Biochemist: The site on this RNA-binding S4 domain-containing protein mixes greasy side chains with acids and bases, across both strands and a helix. How does a minibinder cover the nonpolar parts while satisfying the charges? Here are the sequences.

Target: MRVDLFLKKLGILKRKETKEASIFLENKKIKPSHRLKGGELLKILTGESEIELEVIEIPPGNVKKKEREKYVRIIKRKRITSKENRDEFLKWVFGD

Starting binder: QPATVLLQMKNKNKELILIQQEGKIFGIAYDIKERKYLSTVRLTKEEAFDVVKRAVKKGLKFELSEDFEKEVLKNIKIRYNKNLKRYEFIQ

Co-folded model of the target and the binder:
């Protein structure tokens, strides 16, 4: 299943957001047409918001709202603020 | 418009990507060992240049996009060393 369709079917992104989202698989930017296999860890940026999720498995068809947790686990969904601690981020990246 | 990748870098089990989307720069870091992301941060252009300076100072290998490299080379006195396959400061 294409990642754009997966995100839409599981209610992660609206149709408008899907066109403007940047999707990362680990540390690689992927195309919306990228096909998921199950088990992927995704980071999604849309506007100034971020979503981190795990793809548990690919649904066989349409997904009922109450069944979504079988296929995806939302780890994080929040706004990226300009006040986020950039110094801690860079300390971690560079091993300081 | 889709995001543009500015920089990709690995420092041991830590991966960093800088991206630009709608004129804004974001830093994404991934912990390979723990298989998790850090919180995404927003960076100014000056802070993105500081990332490049820190990476060069530590002797890390990283890739820049063509367009971002042009900006970096205008603002930071560095060159690419083909033998070491990394950027270095110009004396």
């Amino acid at each position: 299943m294409r990642v754009d369709l997966f995100l839409k079917k599981l209610g992660i992104l609206k149709r408008k957001e899907t066109k403007e989202a940047s999707i990362f698989l680990e540390n690689k930017k992927i195309k919306p047409s990228h096909r998921l296999k199950g088990g992927e860890l995704l980071k999604i940026l849309t506007g100034e918001s971020e979503i981190e999720l795990e793809v548990i498995e690919i649904p066989p068809g349409n997904v009922k709202k109450k069944e979504r947790e079988k296929y995806v686990r939302i780890i994080k969904r929040k706004r990226i603020t300009s006040k986020e601690n950039r110094d801690e981020f860079l300390k971690w990246v560079f091993g300081d | 418009q889709p995001a543009t990748v500015l920089l990709q870098m690995k420092n041991k089990n830590k991966e960093l990507i800088l991206i630009q989307q709608e004129g804004k720069i974001f830093g994404i870091a991934y912990d390979i060992k723990e298989r998790k992301y850090l919180s995404t941060v927003r960076l100014t252009k000056e802070e993105a240049f500081d990332v490049v300076k820190r990476a060069v100072k530590k002797g890390l290998k990283f890739e820049l996009s063509e367009d971002f490299e042009k900006e970096v080379l205008k603002n930071i006195k560095i060159r690419y060393n083909k033998n070491l396959k990394r950027y270095e400061f110009i004396q």

Structural biologist: Every structure and outcome here is a model's prediction, and none is measured. The binder starts with its sheet against target Phe24, Leu41 and Leu45, while its sheet and helix also meet target Phe89, Trp92, Val93 and Phe94. Each mutant is compared with the parent sequence, meaning the best design so far.

Biochemist: Take E15S with E47Y. Binder Glu15 rests against target Asn27, and binder Glu47 forms a salt bridge with target Arg86.

Structural biologist: Predicted affinity is essentially unchanged, so the parent stays. Ser15 hydrogen-bonds to target Asn27, while Tyr47 gives up the bridge and lies against target Arg86 and Leu90. The gains and losses may cancel.

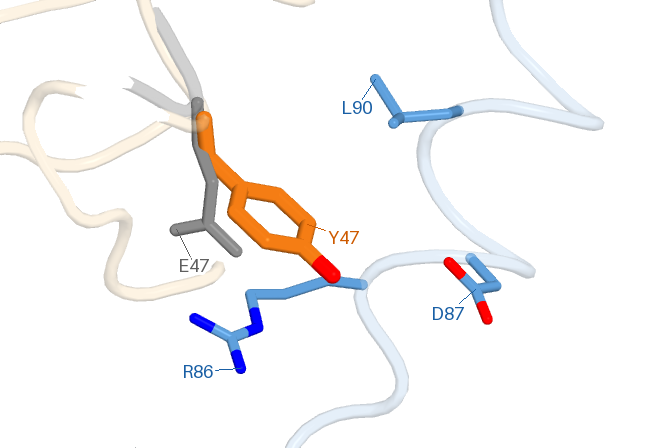
E47Y beside target Arg86, Asp87 and Leu90, with the old side chain gray, the new one orange and target residues blue. Only one of the repeated predictions is pictured each time, with dashes for its possible hydrogen bonds; the description keeps to bonds found in a majority of the models.

Biochemist: What about V5M, E15Y and Y30L? Binder Val5 touches target Lys29, Glu15 touches target Asn27, and Tyr30 meets target Glu26 and Leu41.

Structural biologist: That mutant is inferior by the score. Met5 finds no steady partner, Tyr15 stays on target Asn27, and Leu30 trades target Leu41 for Asn27. Binder Met9 also leaves target Phe94, so lost nonpolar contact may be responsible.

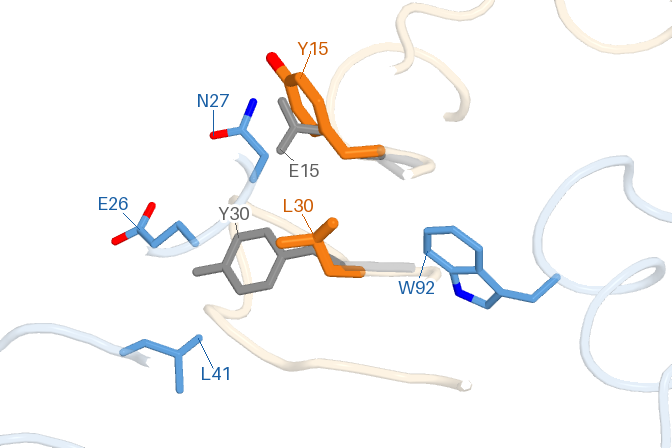
Y30L and E15Y with target Glu26, Asn27, Leu41 and Trp92.

Biochemist: And L16Q, V41Y and E47V? Binder Leu16 covers target Phe89 and Val93, Val41 meets target Arg86 and Phe89, and Glu47 pairs with that arginine.

Structural biologist: The predicted effect is negative. Gln16 loses target Phe89, Tyr41 shifts to target Glu88 and Phe89, and Val47 touches the arginine without pairing charges. A polar amide and a bulky ring may both fit poorly around that phenylalanine.

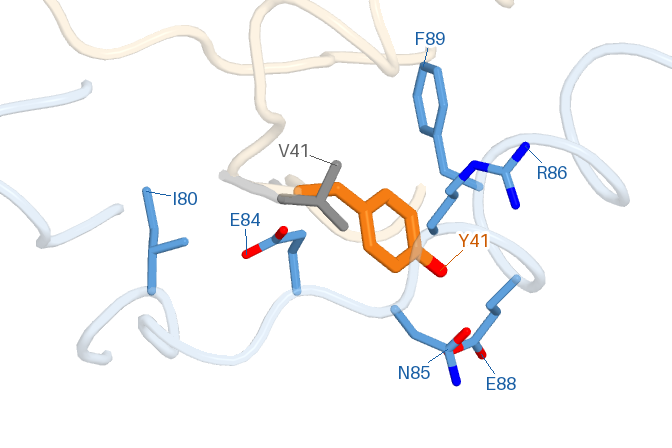
V41Y near target Asn85, Arg86, Glu88 and Phe89.

Biochemist: Consider K14W and Y37Q. Binder Lys14 lies on target Trp92 and Val93, hydrogen-bonding to the tryptophan's backbone. Binder Tyr37 bonds to target Glu26's backbone and also touches target Leu41, Lys43 and Glu52.

Structural biologist: Predicted affinity is much lower. Trp14 merely rests on target Trp92, and Gln37 keeps only target Leu41 and Lys43. Both backbone bonds disappear, suggesting that the old side chains' reach and polar tips matter.

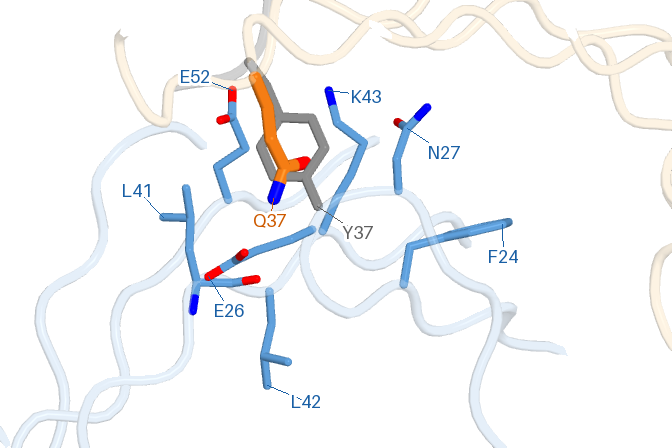
Y37Q among target Glu26, Leu41, Lys43 and Glu52.

Biochemist: How about I19V, E22G and L60I? Binder Ile19 touches target Phe24 and Leu45, Glu22 sits near target Glu20, and Leu60 contacts target Phe94.

Structural biologist: This combination is computed to be favorable and becomes the parent sequence. Val19 retains target Phe24 alone, Ile60 stays on target Phe94, and Gly22 has no steady contact. Removing repulsion between the glutamates is a plausible reason, though the swaps are never separated.

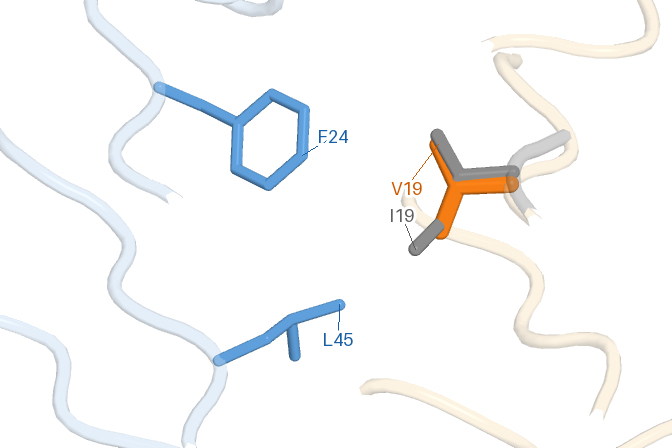
I19V beside target Phe24 and Leu45.

Biochemist: From that parent, take L43D and K58R. Binder Leu43 leans on target Arg86, while Lys58 touches target Phe94 and pairs with target Asp96.

Structural biologist: These are expected to hurt badly. Asp43 makes no lasting contact, even with an arginine available, and Arg58 keeps the phenylalanine but loses the salt bridge. Complementary charge apparently needs the right geometry too.

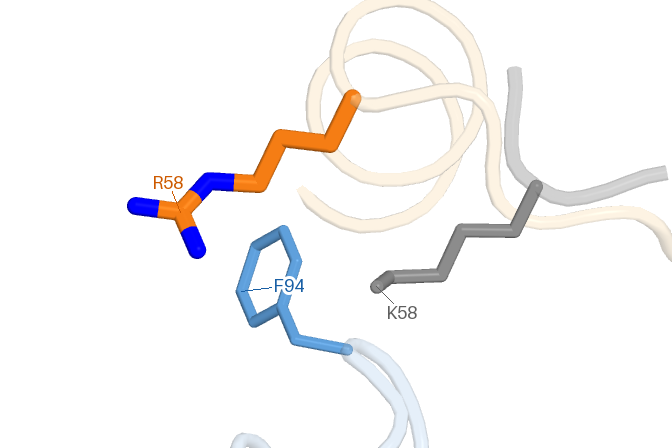
K58R near target Phe94, with the old binder laid onto the new pose.

Biochemist: What of A29T and K36L? Binder Ala29 sits against target Phe89 and Trp92, and Lys36 only grazes target Leu41.

Structural biologist: The mutant is far inferior by the score. Thr29 and Leu36 keep the same partners, so their own contacts don't explain it. Binder Asp31 loses target Trp92 and Leu38 loses its backbone bond to target Lys43, perhaps because the branched threonine displaces the sheet.

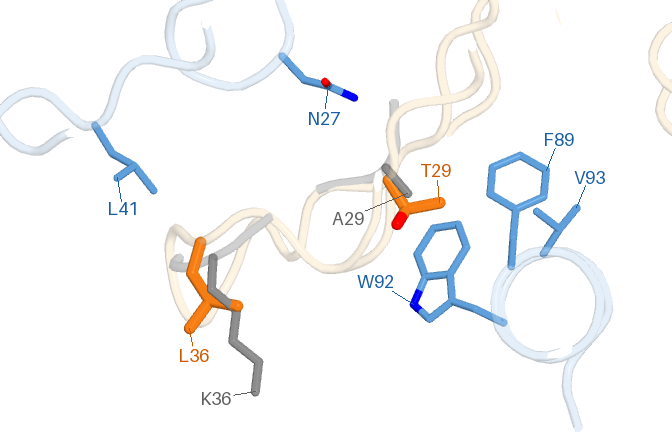
A29T and K36L with target Leu41, Phe89 and Trp92.

Biochemist: Then A3N, T40E and E47Y? Binder Ala3 bonds through its backbone to target Ser22. Thr40 hydrogen-bonds to target Lys43 and Glu50 and touches target Ile80, while Glu47 pairs with target Arg86.

Structural biologist: The predicted effect is strongly negative. The complex has no reliable arrangement, so new contacts can't be read. Tyr47 is tolerated in the earlier mutant, which points toward the other swaps; Glu40 could repel target Glu50.

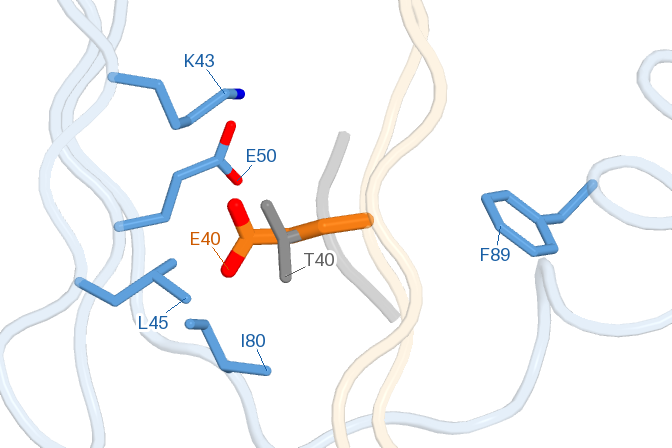
T40E with target Lys43, Leu45, Glu50 and Ile80.

Biochemist: Suppose we take L16A and Q21A. Binder Leu16 covers target Phe89 and Val93, and Gln21 hydrogen-bonds to target Ser22 and the backbone of target Glu20.

Structural biologist: Predicted affinity is lower. Ala21 loses its bonds, and Ala16 reaches only target Val93. As with glutamine there, target Phe89 slips away, suggesting that this position needs a sizeable hydrocarbon.

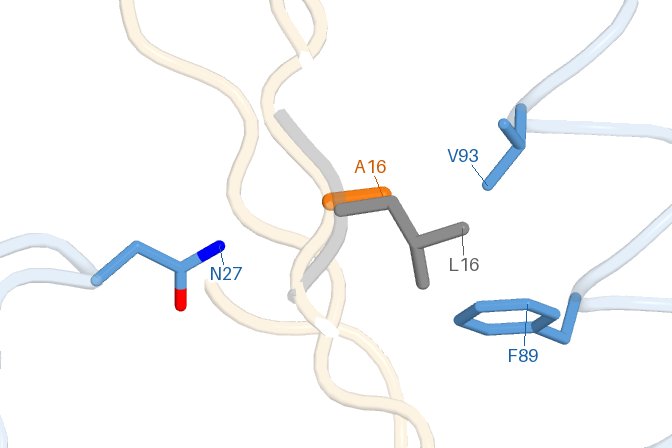
L16A near target Asn27, Phe89 and Val93.

Biochemist: What happens with E15L and V41A? In this parent, binder Glu15 makes a backbone bond to target Asn27, and Val41 touches target Asn85 and Phe89.

Structural biologist: The pair is superior by the score and is carried forward. Leu15 lies against target Glu26 and Asn27, Ala41 keeps valine's partners, and binder Gln8 and Met9 gain hydrogen bonds to target Asn27. Shedding an acid near the target's glutamate, or bulk against its helix, may allow a closer fit.

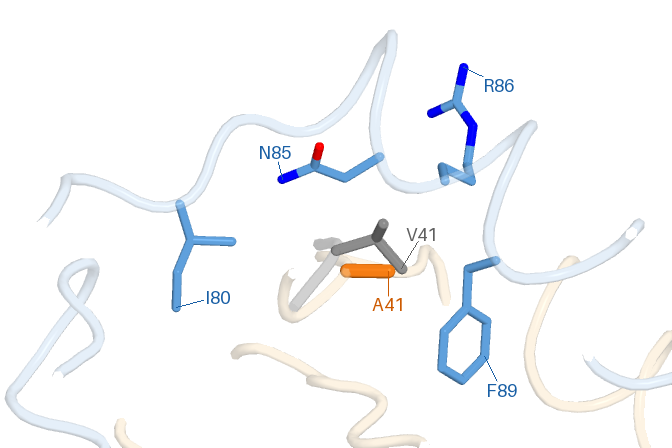
V41A beside target Asn85, Arg86 and Phe89.

Biochemist: On that background, consider M9R, A41S and E47D. Binder Met9 touches target Phe94 and makes a backbone bond to target Asn27. Ala41 meets target Asn85 and Phe89, and Glu47 pairs with target Arg86.

Structural biologist: They are computed to be highly unfavorable. Asp47 keeps the bridge and Ser41 adds a bond to target Asn85's backbone. Arg9 exchanges methionine's contacts for a bond to target Val93's backbone, while binder Asn11 and Lys14 lose their bonds to that helix. The new bonds probably fail to repay these losses.

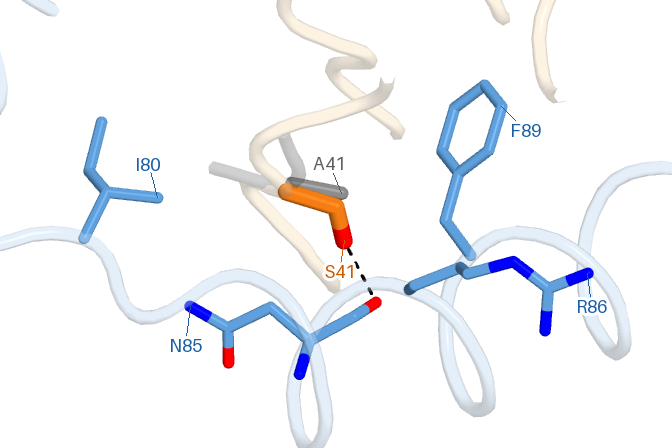
A41S beside target Ile80, Asn85 and Phe89.

Biochemist: And Y30F with E47V? Binder Tyr30 rests on target Glu26, and Glu47 has its bridge to target Arg86.

Structural biologist: Predicted affinity falls sharply. Phe30 keeps target Glu26 and adds Leu41, while Val47 touches the arginine without a bridge. Tyrosine also removes that bridge with no net cost in its first mutant, so these contacts don't readily explain the drop.

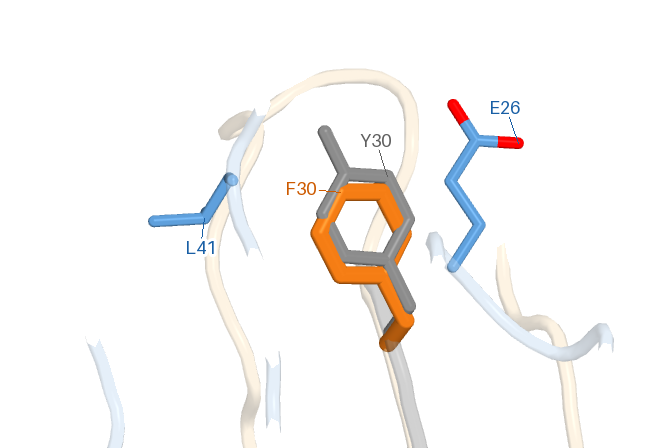
Y30F with target Glu26 and Leu41.

Biochemist: How do Y37W, R42Q and R54Q fare? Binder Tyr37 now bonds to the backbone at target Glu26 and Leu41. Arg42 pairs with target Glu48 and touches Ser82; Arg54 pairs with target Asp96 and touches Phe94.

Structural biologist: Together they are expected to hurt greatly. Trp37 spreads onto target Phe24 and Leu25 but loses the backbone bonds. The glutamines keep target Ser82 and Phe94 without the salt bridges. Broad ring contact seems a poor substitute for those polar links.

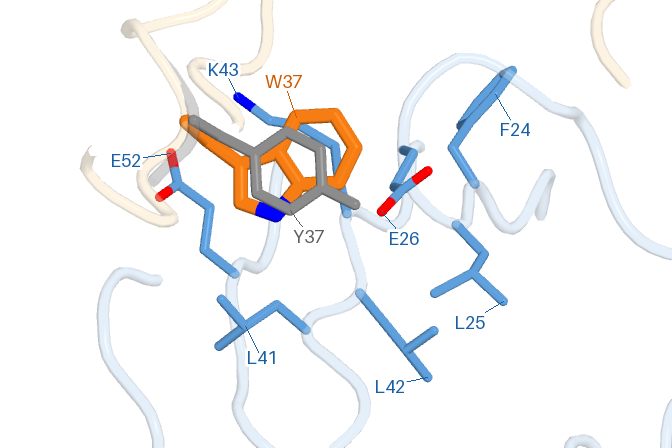
Y37W among target Phe24, Leu25, Glu26, Leu41 and Lys43.

Biochemist: Take K14A and Y37S. Binder Lys14 lies along target Trp92 and Val93, Tyr37 spans target Glu26, Leu41, Leu42, Lys43 and Glu52, and both bond to the target's backbone.

Structural biologist: The predicted effect is large and negative. Ala14 scarcely reaches target Trp92, and Ser37 offers only a hydrogen bond to target Lys43. Both seem too short to replace the lost surface and backbone bonds.

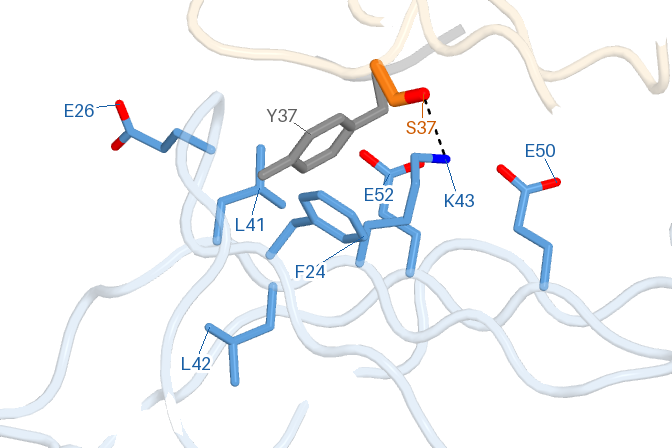
Y37S near target Glu26, Leu41, Lys43 and Glu52.

Biochemist: What about K14Y and L38N? Binder Lys14 has those same partners, while Leu38 touches target Trp92 and makes a backbone bond to target Lys43.

Structural biologist: This mutant is markedly inferior by the score. Tyr14 keeps its neighbors but bonds to the backbone of target Val93 instead of Trp92. Asn38 stays on the tryptophan and loses the Lys43 bond. Every Lys14 replacement forfeits the Trp92 bond, which may matter, though each comes with another swap.

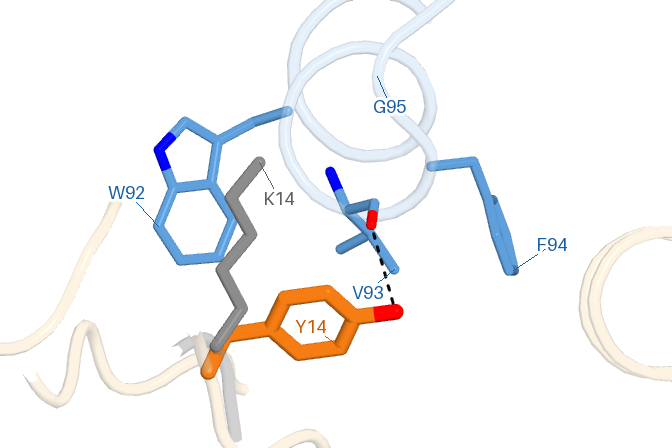
K14Y beside target Trp92, Val93 and Phe94.

Biochemist: And A3T with A29F? Binder Ala3 makes backbone bonds to target Ser22 and Lys29, and Ala29 nestles against target Phe89 and Trp92.

Structural biologist: The pair is computed to be unfavorable. Thr3 has no stable contact, and Phe29 trades target Phe89 for Val93. Binder Gln8 and Met9 also lose their bonds to target Asn27. As with threonine at position 29, added bulk may shift the sheet.

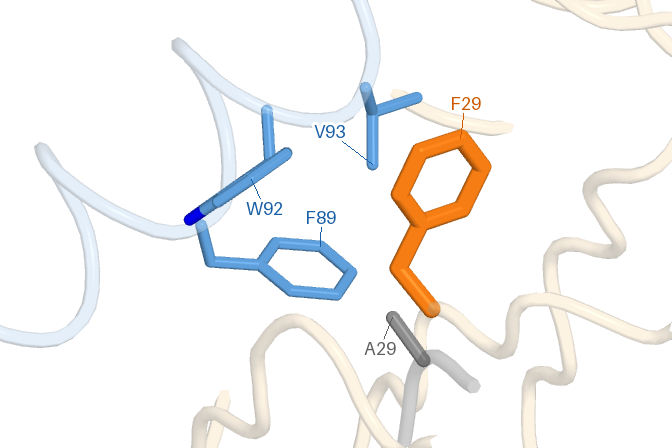
A29F near target Phe89, Trp92 and Val93.

Biochemist: Consider Q1Y, L18W and R54Y. Binder Gln1 brushes target Lys19 and Glu20, Leu18 contacts target Phe89, and Arg54 touches target Phe94 while pairing with Asp96.

Structural biologist: Predicted affinity is far lower. Tyr1 remains peripheral, and Trp18 hardly meets target Phe89. Tyr54 bonds to target Phe94's backbone but, like glutamine, loses the bridge. Poorer packing and the missing charge could both contribute.

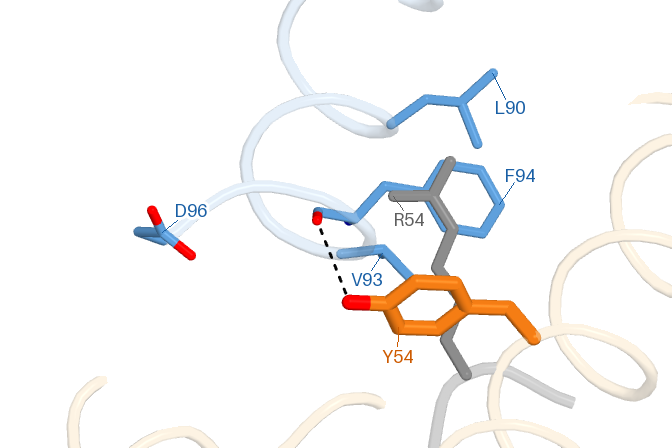
R54Y with target Leu90, Val93, Phe94 and Asp96.

Biochemist: Which design is best overall?

Structural biologist: The one carrying E15L, I19V, E22G, V41A and L60I. It is far superior to the start by the score, and its predicted interface is confident.

Final binder: QPATVLLQMKNKNKLLILVQQGGKIFGIAYDIKERKYLSTARLTKEEAFDVVKRAVKKGIKFELSEDFEKEVLKNIKIRYNKNLKRYEFIQ

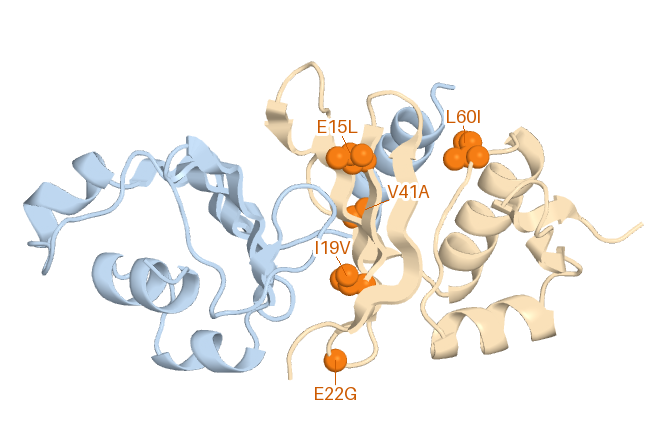
The whole final complex, with the target pale blue, the binder pale orange and side chains that differ from the start as orange spheres.

Biochemist: So what does this target want from a binder?

Structural biologist: Since the swaps come in groups, preferences at single positions are inferences. The predictions favor nonpolar cover for the target's helix: binder Leu16 and Leu18 on Phe89, Met9 and Ile60 on Phe94, and small alanines at binder positions 29 and 41. On the target's strands, binder Val19, Phe26 and Ile28 cover the patch around Phe24 and Leu45, and Leu15 rests by the adjoining loop.

They also favor precisely placed polar groups. Binder Lys14 and Tyr37 combine packing with bonds to the target's backbone, and Thr40 bonds to target Lys43 and Glu50. Binder Arg42 pairs with target Glu48, and Arg54 and Lys58 with target Asp96. The designs predicted to bind best avoid acids facing target Glu20, Glu26 or Glu50, extra bulk at the binder's alanines, and polar replacements for its interface leucines.